# Editing a nanobody against ribosome-binding factor A

The target is ribosome-binding factor A from *Allomeiothermus silvanus*.

Target sequence: MGRSKLHLESQIVRTLAEVLHDLEDPRVPPFVGVERVDVAPDLANAVVYVGLEPDSPAFAVLHHARRYIQDELAQRMRLRRIPRLKFVASEAAPAARRCRYSTNPGEKP

Starting nanobody, numbered sequentially along the chain: EVQLVESGGGVVQPGGSLRLSCVASRIDFSSSPMAWYRQTPGNQRDWLATIVDTEVIGYADSVKGRFTVSRDNAKNTVYLQMNSLRPEDTALYYCRDLTNDYWGQGTLVTVSS

Predicted structure:
């Protein structure tokens, strides 16, 4: 299942970036990126790492719209089932931008 | 209007544990993202963890693996379980309602021999 899982994760990353870009909520940045998707071995759950500030109010929008996002993903990918998505802040090592978020999340640039 | 009250702070030895609580006076608590921060004198508040409903969004690298955020929506309460405490964890700890941008008054944690 390794090739099928990697293919699924790659397709989800690309398609989900499009779905998130098309959201019509001002709390979601227009260029929010999907950095990676980790689909569980059972193919029922997936963790989506998004390029948002870890205290971004956009996470509330993503959580509220999860069913809509999953339905859009299923439709665009032509799949009968899509893993349940959990949106998290990226856990990659701090980049220059991430450094600001990790130390002073209440300040704006 | 949200009112946030932190509690559970105190003095502990290095390696010890504490559980902080943040009680919110708000009917629709479950839909509001909550976060924990801490502040040392002369510094800005540092983000520690965010939780949306019962799903953890992330932890700051400095506390990942040692701190656990959780939420009991029936009690309008967010918790921060702090394990393996170090002297550098000494700070005033705040919870924050990310939807309404309200802060609590803070609870003091001192980690000292």
């Amino acid at each position: 299942m390794g090739r099928s899982k990697l293919h699924l994760e790659s397709q989800i990353v690309r398609t989900l970036a499009e779905v998130l870009h098309d959201l019509e909520d001002p709390r979601v940045p227009p260029f929010v990126g999907v950095e990676r998707v980790d689909v569980a071995p059972d193919l029922a759950n997936a963790v989506v790492y998004v390029g948002l500030e870890p205290d971004s109010p956009a996470f509330a929008v993503l959580h509220h719209a999860r069913r809509y996002i999953q339905d859009e993903l299923a439709q665009r990918m032509r799949l009968r089932r899509i893993p349940r998505l959990k949106f998290v802040a990226s856990e990659a090592a701090p980049a220059a931008r991430r450094c600001r978020y990790s130390t002073n999340p209440g300040e704006k640039p | 209007e949200v009112q946030l009250v932190e509690s559970g702070g105190g003095v502990v030895q290095p390696g010890g544990s504490l559980r902080l609580s943040c009680v919110a006076s708000r009917i629709d608590f479950s839909s509001s993202p909550m976060a924990w921060y801490r502040q040392t004198p002369g510094n800005q508040r540092d983000w520690l963890a965010t939780i949306v409903d019962t799903e953890v969004i992330g932890y700051a690298d400095s506390v990942k693996g040692r701190f656990t955020v959780s939420r009991d929506n029936a009690k309008n309460t967010v918790y921060l379980q702090m394990n393996s405490l170090r002297p550098e964890d000494t700070a005033l700890y705040y919870c924050r309602d990310l939807t309404n941008d309200y802060w609590g008054q803070g609870t003091l944690v001192t980690v000292s021999s």

All structures and binding effects here are computed, and it would take experiments to confirm them.

## 1. L98E

The edit L98E puts an acid in place of a leucine in the binder's CDR3 loop. The starting design has no reliable pose, so the leucine's contacts are unknown. Within the binder, this change decreases predicted affinity for the target. The variant cannot be placed reliably either, leaving the loss unexplained. The starting design remains the baseline.

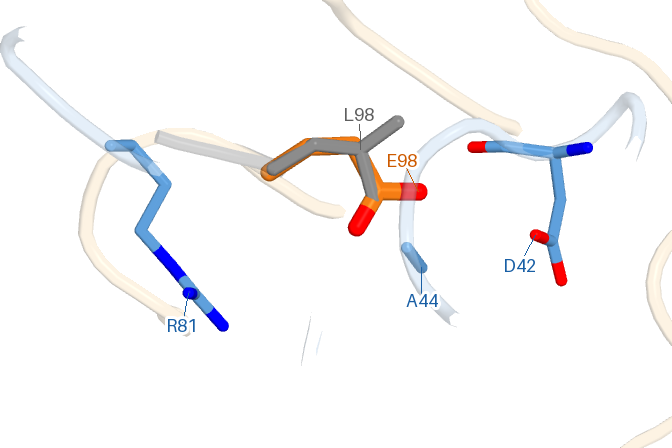
L98E near target D42, A44 and R81, with the old binder laid onto the new pose, the old side chain gray, the new one orange and target residues blue. Throughout, dashed lines are the polar contacts of just the one model drawn; only those that persist from model to model count as bonds in the text.

## 2. V56I and I57F

V56I and I57F enlarge neighboring hydrophobic residues in CDR2, neither with known contacts in the baseline. For the binder carrying both, predicted association is disfavored. The pose remains uncertain and neither edit can be blamed individually. Both are dropped.

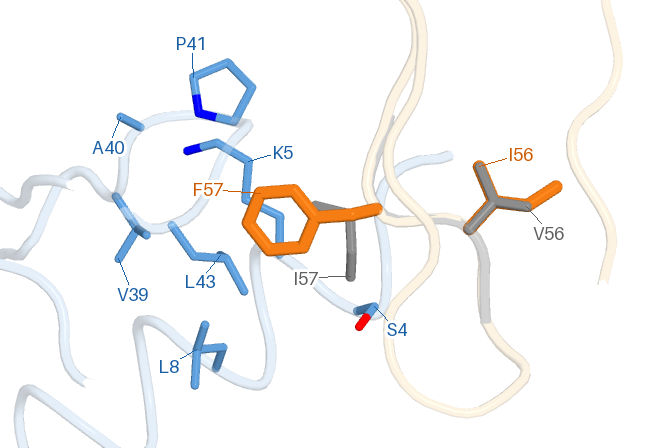
V56I and I57F near target S4, K5, L8 and V39, with the old binder laid onto the new pose.

## 3. P33R

P33R replaces a compact CDR1 proline, its contacts also undefined, with a long cationic side chain. Set against the baseline, the variant shows a loss in predicted affinity. No dependable pose emerges to explain why, and proline stays.

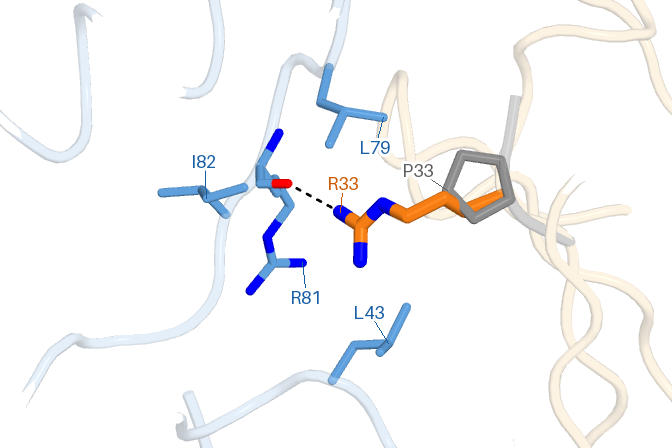
P33R near target L43, L79, R81 and I82, with the old binder laid onto the new pose.

## 4. D53E

D53E adds one methylene to a CDR2 aspartate with no assignable contacts. When binding is modelled, the result is a gain over the baseline. The complex now has a credible pose, with binder E53 resting against target H63. Since the charge is unchanged, extra reach or flexibility is the likely benefit. D53E enters the baseline.

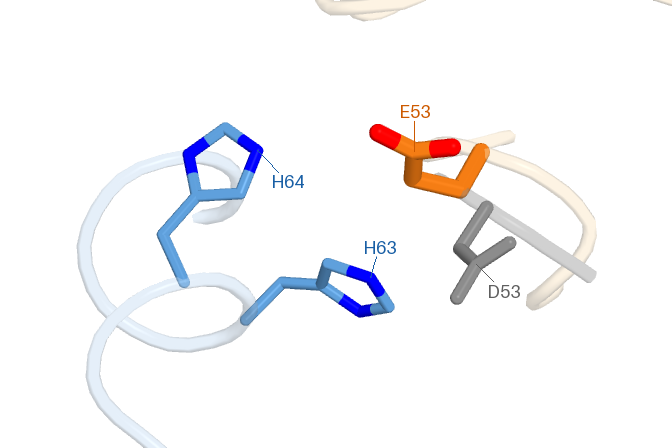
D53E beside target H63 and H64.

## 5. E53N

E53N swaps the glutamate lying against target H63 for a shorter, neutral amide. If you make this edit, predicted binding goes down. The asparagine still touches H63 and hydrogen-bonds to it, but the pose shifts and binder E55 loses its own packing on that histidine. Aspartate and asparagine both trail glutamate, suggesting that length matters here. E53 is retained.

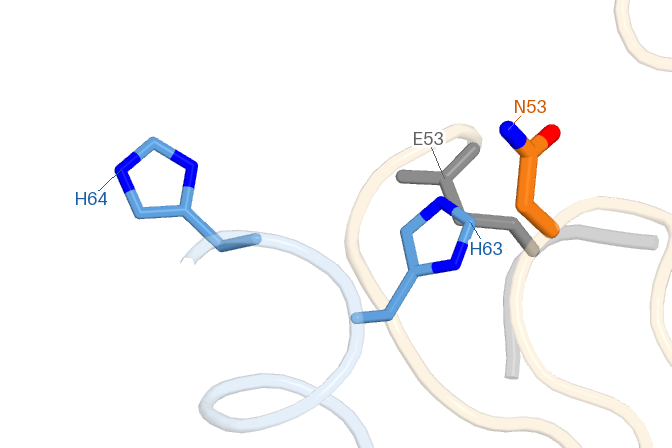
E53N beside target H63 and H64.

## 6. L98P

L98P replaces the CDR3 leucine, which in this baseline lies against target D55. The predicted change in binding is a decrease. Proline keeps that contact, and binder T50 gains packing against target P54, so the contacts do not explain the result. Proline may constrain the loop unfavorably. L98 stays.

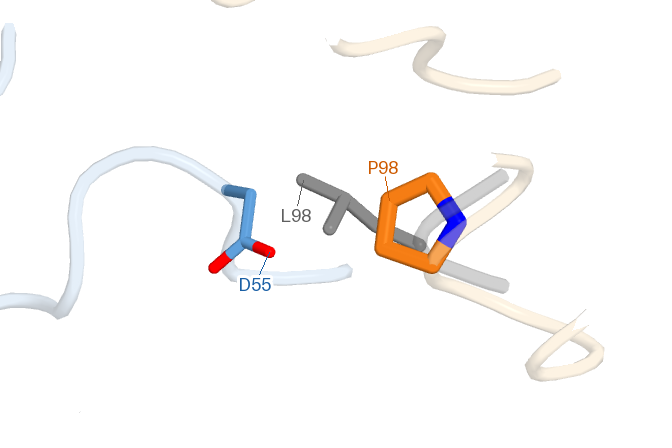
L98P beside target D55.

## 7. E55R and R96K

E55R reverses the charge of a CDR2 glutamate that touches target H63 and forms salt bridges with target R66 and R84. R96K alters the CDR3 arginine that pairs with target D55. Together, the changes sharply decrease predicted affinity, and no reliable pose remains. An arginine facing two target arginines would plausibly be repelled, while lysine lacks arginine's broad hydrogen-bonding group. Their effects cannot be separated, and both edits are discarded.

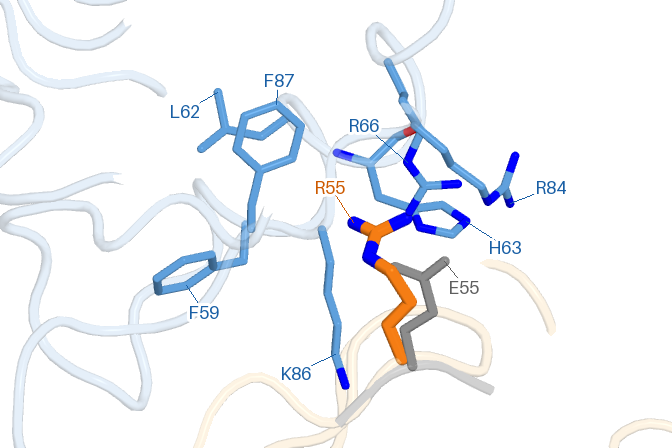
E55R near target H63, R66 and R84, with the variant laid onto the earlier design's pose.

## 8. R96Q

R96Q alone neutralizes the binder's salt-bridge partner for target D55. For the binder carrying it, predicted association is strongly disfavored relative to the baseline. The docking becomes uncertain. Glutamine can donate hydrogen bonds, but it probably lacks the charge and reach that this aspartate calls for. R96 is kept.

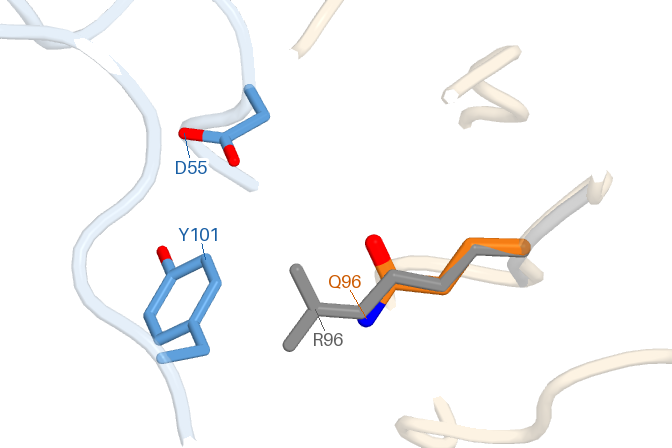
R96Q near target D55 and Y101, with the variant laid onto the earlier design's pose.

## 9. P33F

P33F introduces an aromatic ring where the CDR1 proline meets target A60. This variant shows a large loss in predicted affinity, with no trustworthy pose. Crowding is a reasonable inference, consistent with the earlier loss from a bulky arginine here. The baseline is unchanged.

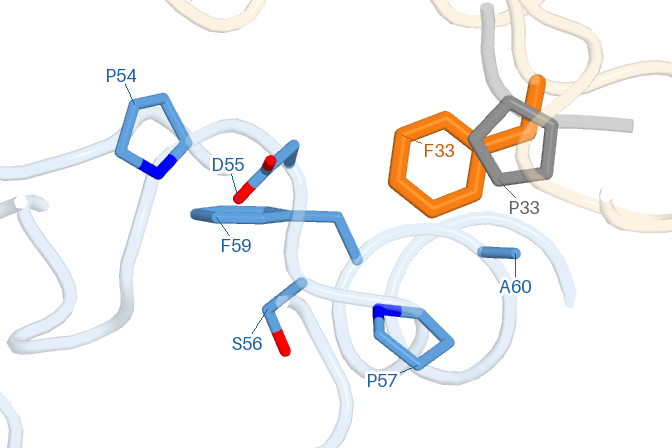
P33F near target P57, F59 and A60.

## 10. I57W

I57W enlarges a CDR2 isoleucine that nestles against target F59, V88 and A89 and shares a backbone-to-backbone hydrogen bond with A89. When binding is modelled, the result is a large loss relative to the baseline. The binder no longer has a well-defined position. The indole may be too big to let the backbones meet, a reading compatible with the earlier paired trial containing I57F. I57 stays.

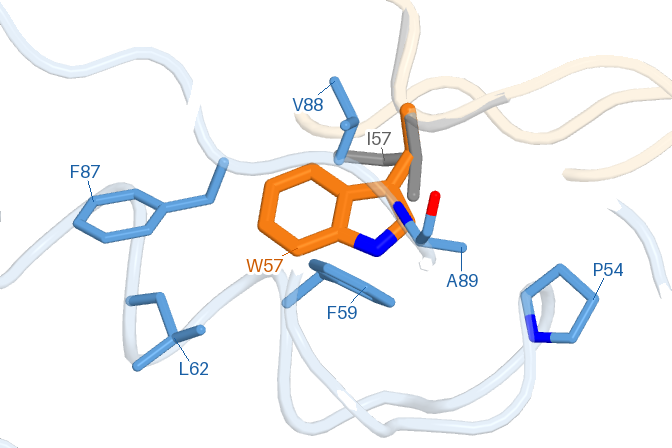
I57W near target F59, V88 and A89, with the variant laid onto the earlier design's pose.

## 11. T50Y and I57W

T50Y replaces a CDR2 threonine that hydrogen-bonds to the backbone of target P54, while I57W again replaces the isoleucine against target F59, V88 and A89. If you make both edits, predicted binding falls steeply, and the pose is unresolved. Because I57W is so costly alone, this shows only that tyrosine fails to rescue it. Neither is kept.

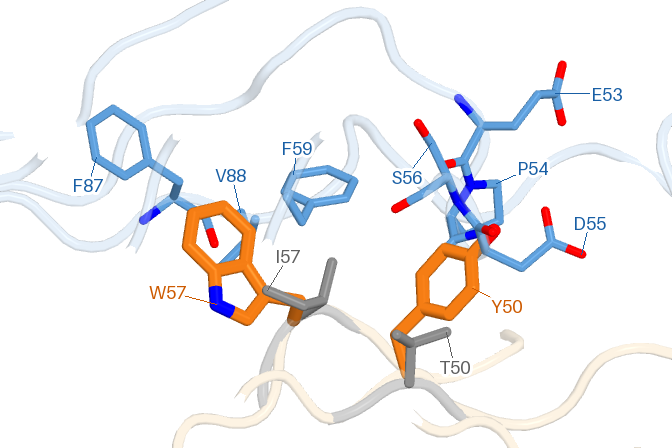
T50Y and I57W near target P54, F59 and V88, with the variant laid onto the earlier design's pose.

## 12. T50V

T50V substitutes a methyl for the hydroxyl that bonds to the backbone of target P54. The predicted change in binding is a large decrease, and the variant cannot be docked with confidence. Valine is nearly the same shape as threonine, which points to the missing hydrogen bond as the likely cause. T50 is retained.

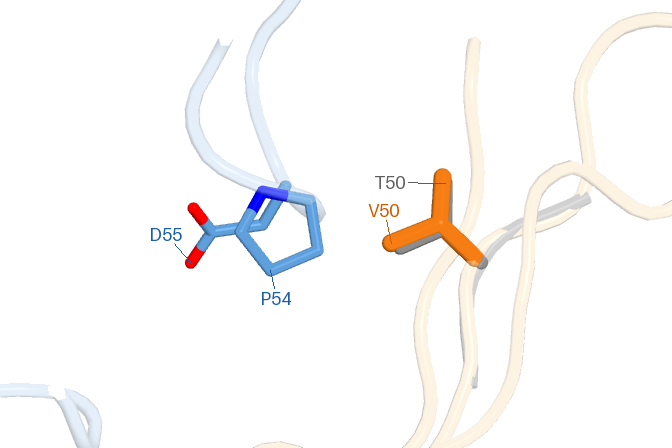
T50V near target P54 and D55, with the variant laid onto the earlier design's pose.

## 13. P33A

P33A trims the CDR1 proline that contacts target A60 to a methyl side chain. Within the binder, this change increases predicted affinity. The pose shifts, and alanine only grazes A60, so added contact at this residue is not the explanation. A smaller, less constrained residue may let the surrounding loops settle better, in keeping with the losses from arginine and phenylalanine. P33A joins D53E in the baseline.

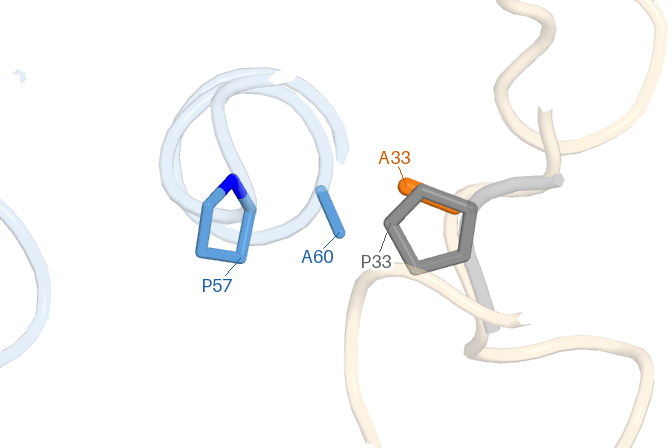
P33A beside target P57 and A60.

## 14. S30A and T50V

S30A changes a CDR1 serine with no persistent target contact, and T50V again removes the hydroxyl bonded to target P54. For the binder carrying both, predicted association is strongly disfavored. No convincing pose is found. The earlier result for T50V could account for this, leaving the effect of S30A unknown. Both are dropped.

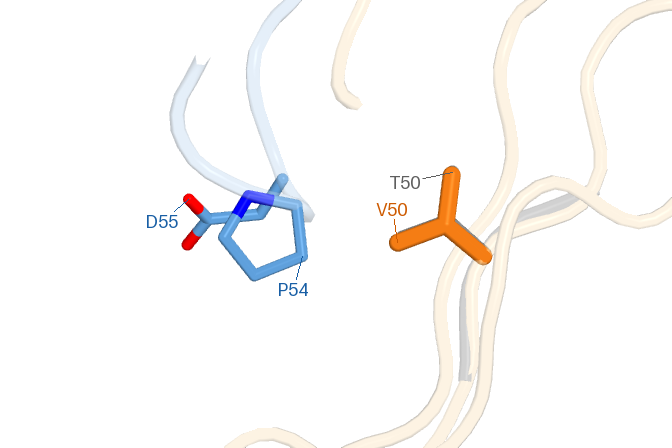
T50V near target P54 and D55, with the variant laid onto the earlier design's pose.

## 15. V52I

V52I adds one carbon to a CDR2 valine seated against F59, A60 and H63 on a target helix. Compared with the baseline, the variant shows a large loss in predicted affinity. Its placement becomes unreliable. Both residues are branched and hydrophobic, so valine probably already fills the available space. V52 stays.

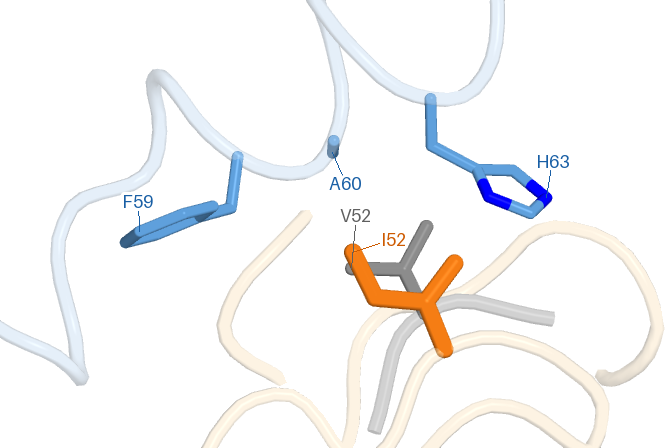
V52I beside target F59, A60 and H63.

## 16. D28T and T99V

D28T neutralizes a CDR1 aspartate with no lasting target contact. T99V removes the hydroxyl from a CDR3 threonine that brushes target P57 and A60. When binding is modelled, the result is a gain over the baseline.

Binder T28 still has no steady partner, while V99 lightly touches target R27 as well as P57 and A60. The pose shifts, and binder E53 loses a hydrogen bond it had with target H63. Valine may suit the nonpolar proline and alanine, but these faint contacts explain little, and neither edit can take sole credit. Both are carried forward.

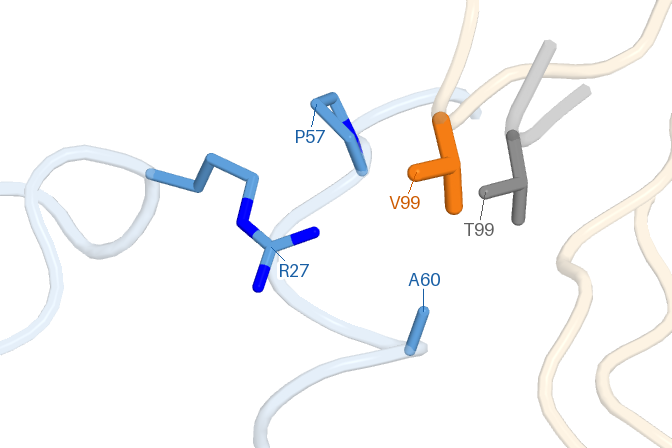
T99V beside target R27, P57 and A60.

## 17. S31G and T50I

S31G removes a CDR1 side chain that makes no consistent target contact, and T50I replaces the threonine bonded to the backbone of target P54. If you make these edits, predicted binding drops sharply.

Binder I50 now leans on target F59, and the pose shifts. Binder E55 gains a hydrogen bond to target H63, and the backbone of binder V56 gains one to target K86. However, E55 loses its salt bridge to target R84, and binder I57 loses both its packing and its backbone bond with target A89. As with T50V, the missing hydroxyl is a likely cause, though S31G may contribute. Neither edit is kept.

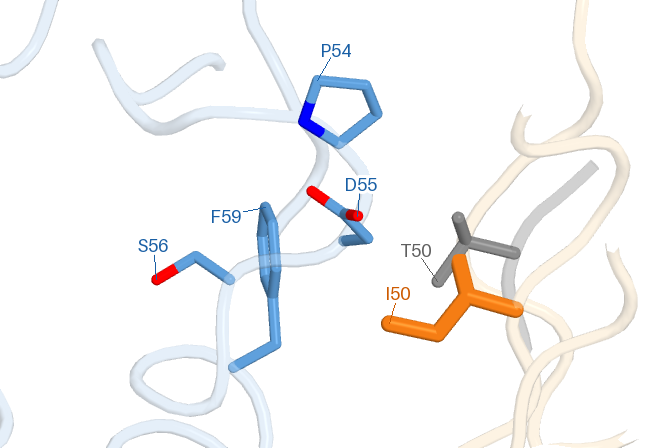
T50I beside target P54, D55, S56 and F59.

## The resulting design

The best design carries D28T, P33A, D53E and T99V. It has a confidently modelled interface and far better predicted binding than the start.

Final sequence: EVQLVESGGGVVQPGGSLRLSCVASRITFSSSAMAWYRQTPGNQRDWLATIVETEVIGYADSVKGRFTVSRDNAKNTVYLQMNSLRPEDTALYYCRDLVNDYWGQGTLVTVSS

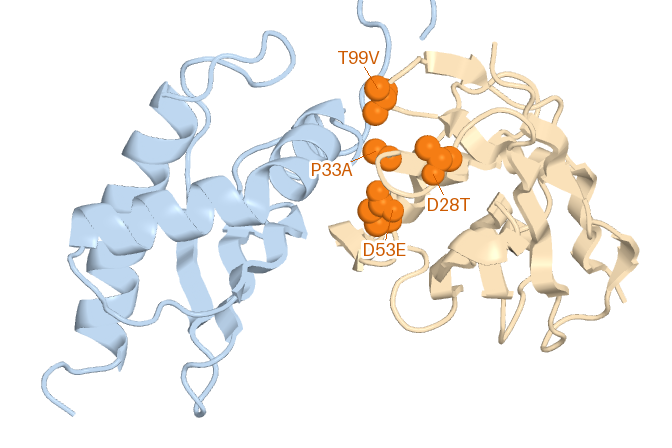
The whole final complex, with the target pale blue, the binder pale orange and side chains that differ from the start as orange spheres.

## What this target wants from a binder

The predictions favor a closely fitted CDR2. Binder T50 offers a hydroxyl to the backbone of target P54, and V52 sets a small hydrophobic group against target F59, A60 and H63. Binder I57 supplies aliphatic packing and a backbone bond at target A89. Glutamate suits binder position 53, where it reaches target H63, and position 55, where it pairs with target R66 and R84.

Target D55 is a second focus, met by the positive charge of binder R96, a hydrogen bond from framework Y37, and packing from L98 and framework W47. Framework K64 adds a salt bridge to target E91, although no trial tests these framework residues.

The predictions also favor alanine at binder position 33 and, as a pair, T28 and V99. They argue against extra bulk at 33, 52 or 57, a nonpolar residue at 50, a shorter side chain at 53, loss of charge at 96, and proline or glutamate at 98. Charge reversal at 55 is suspect too, though it is tested only alongside another edit.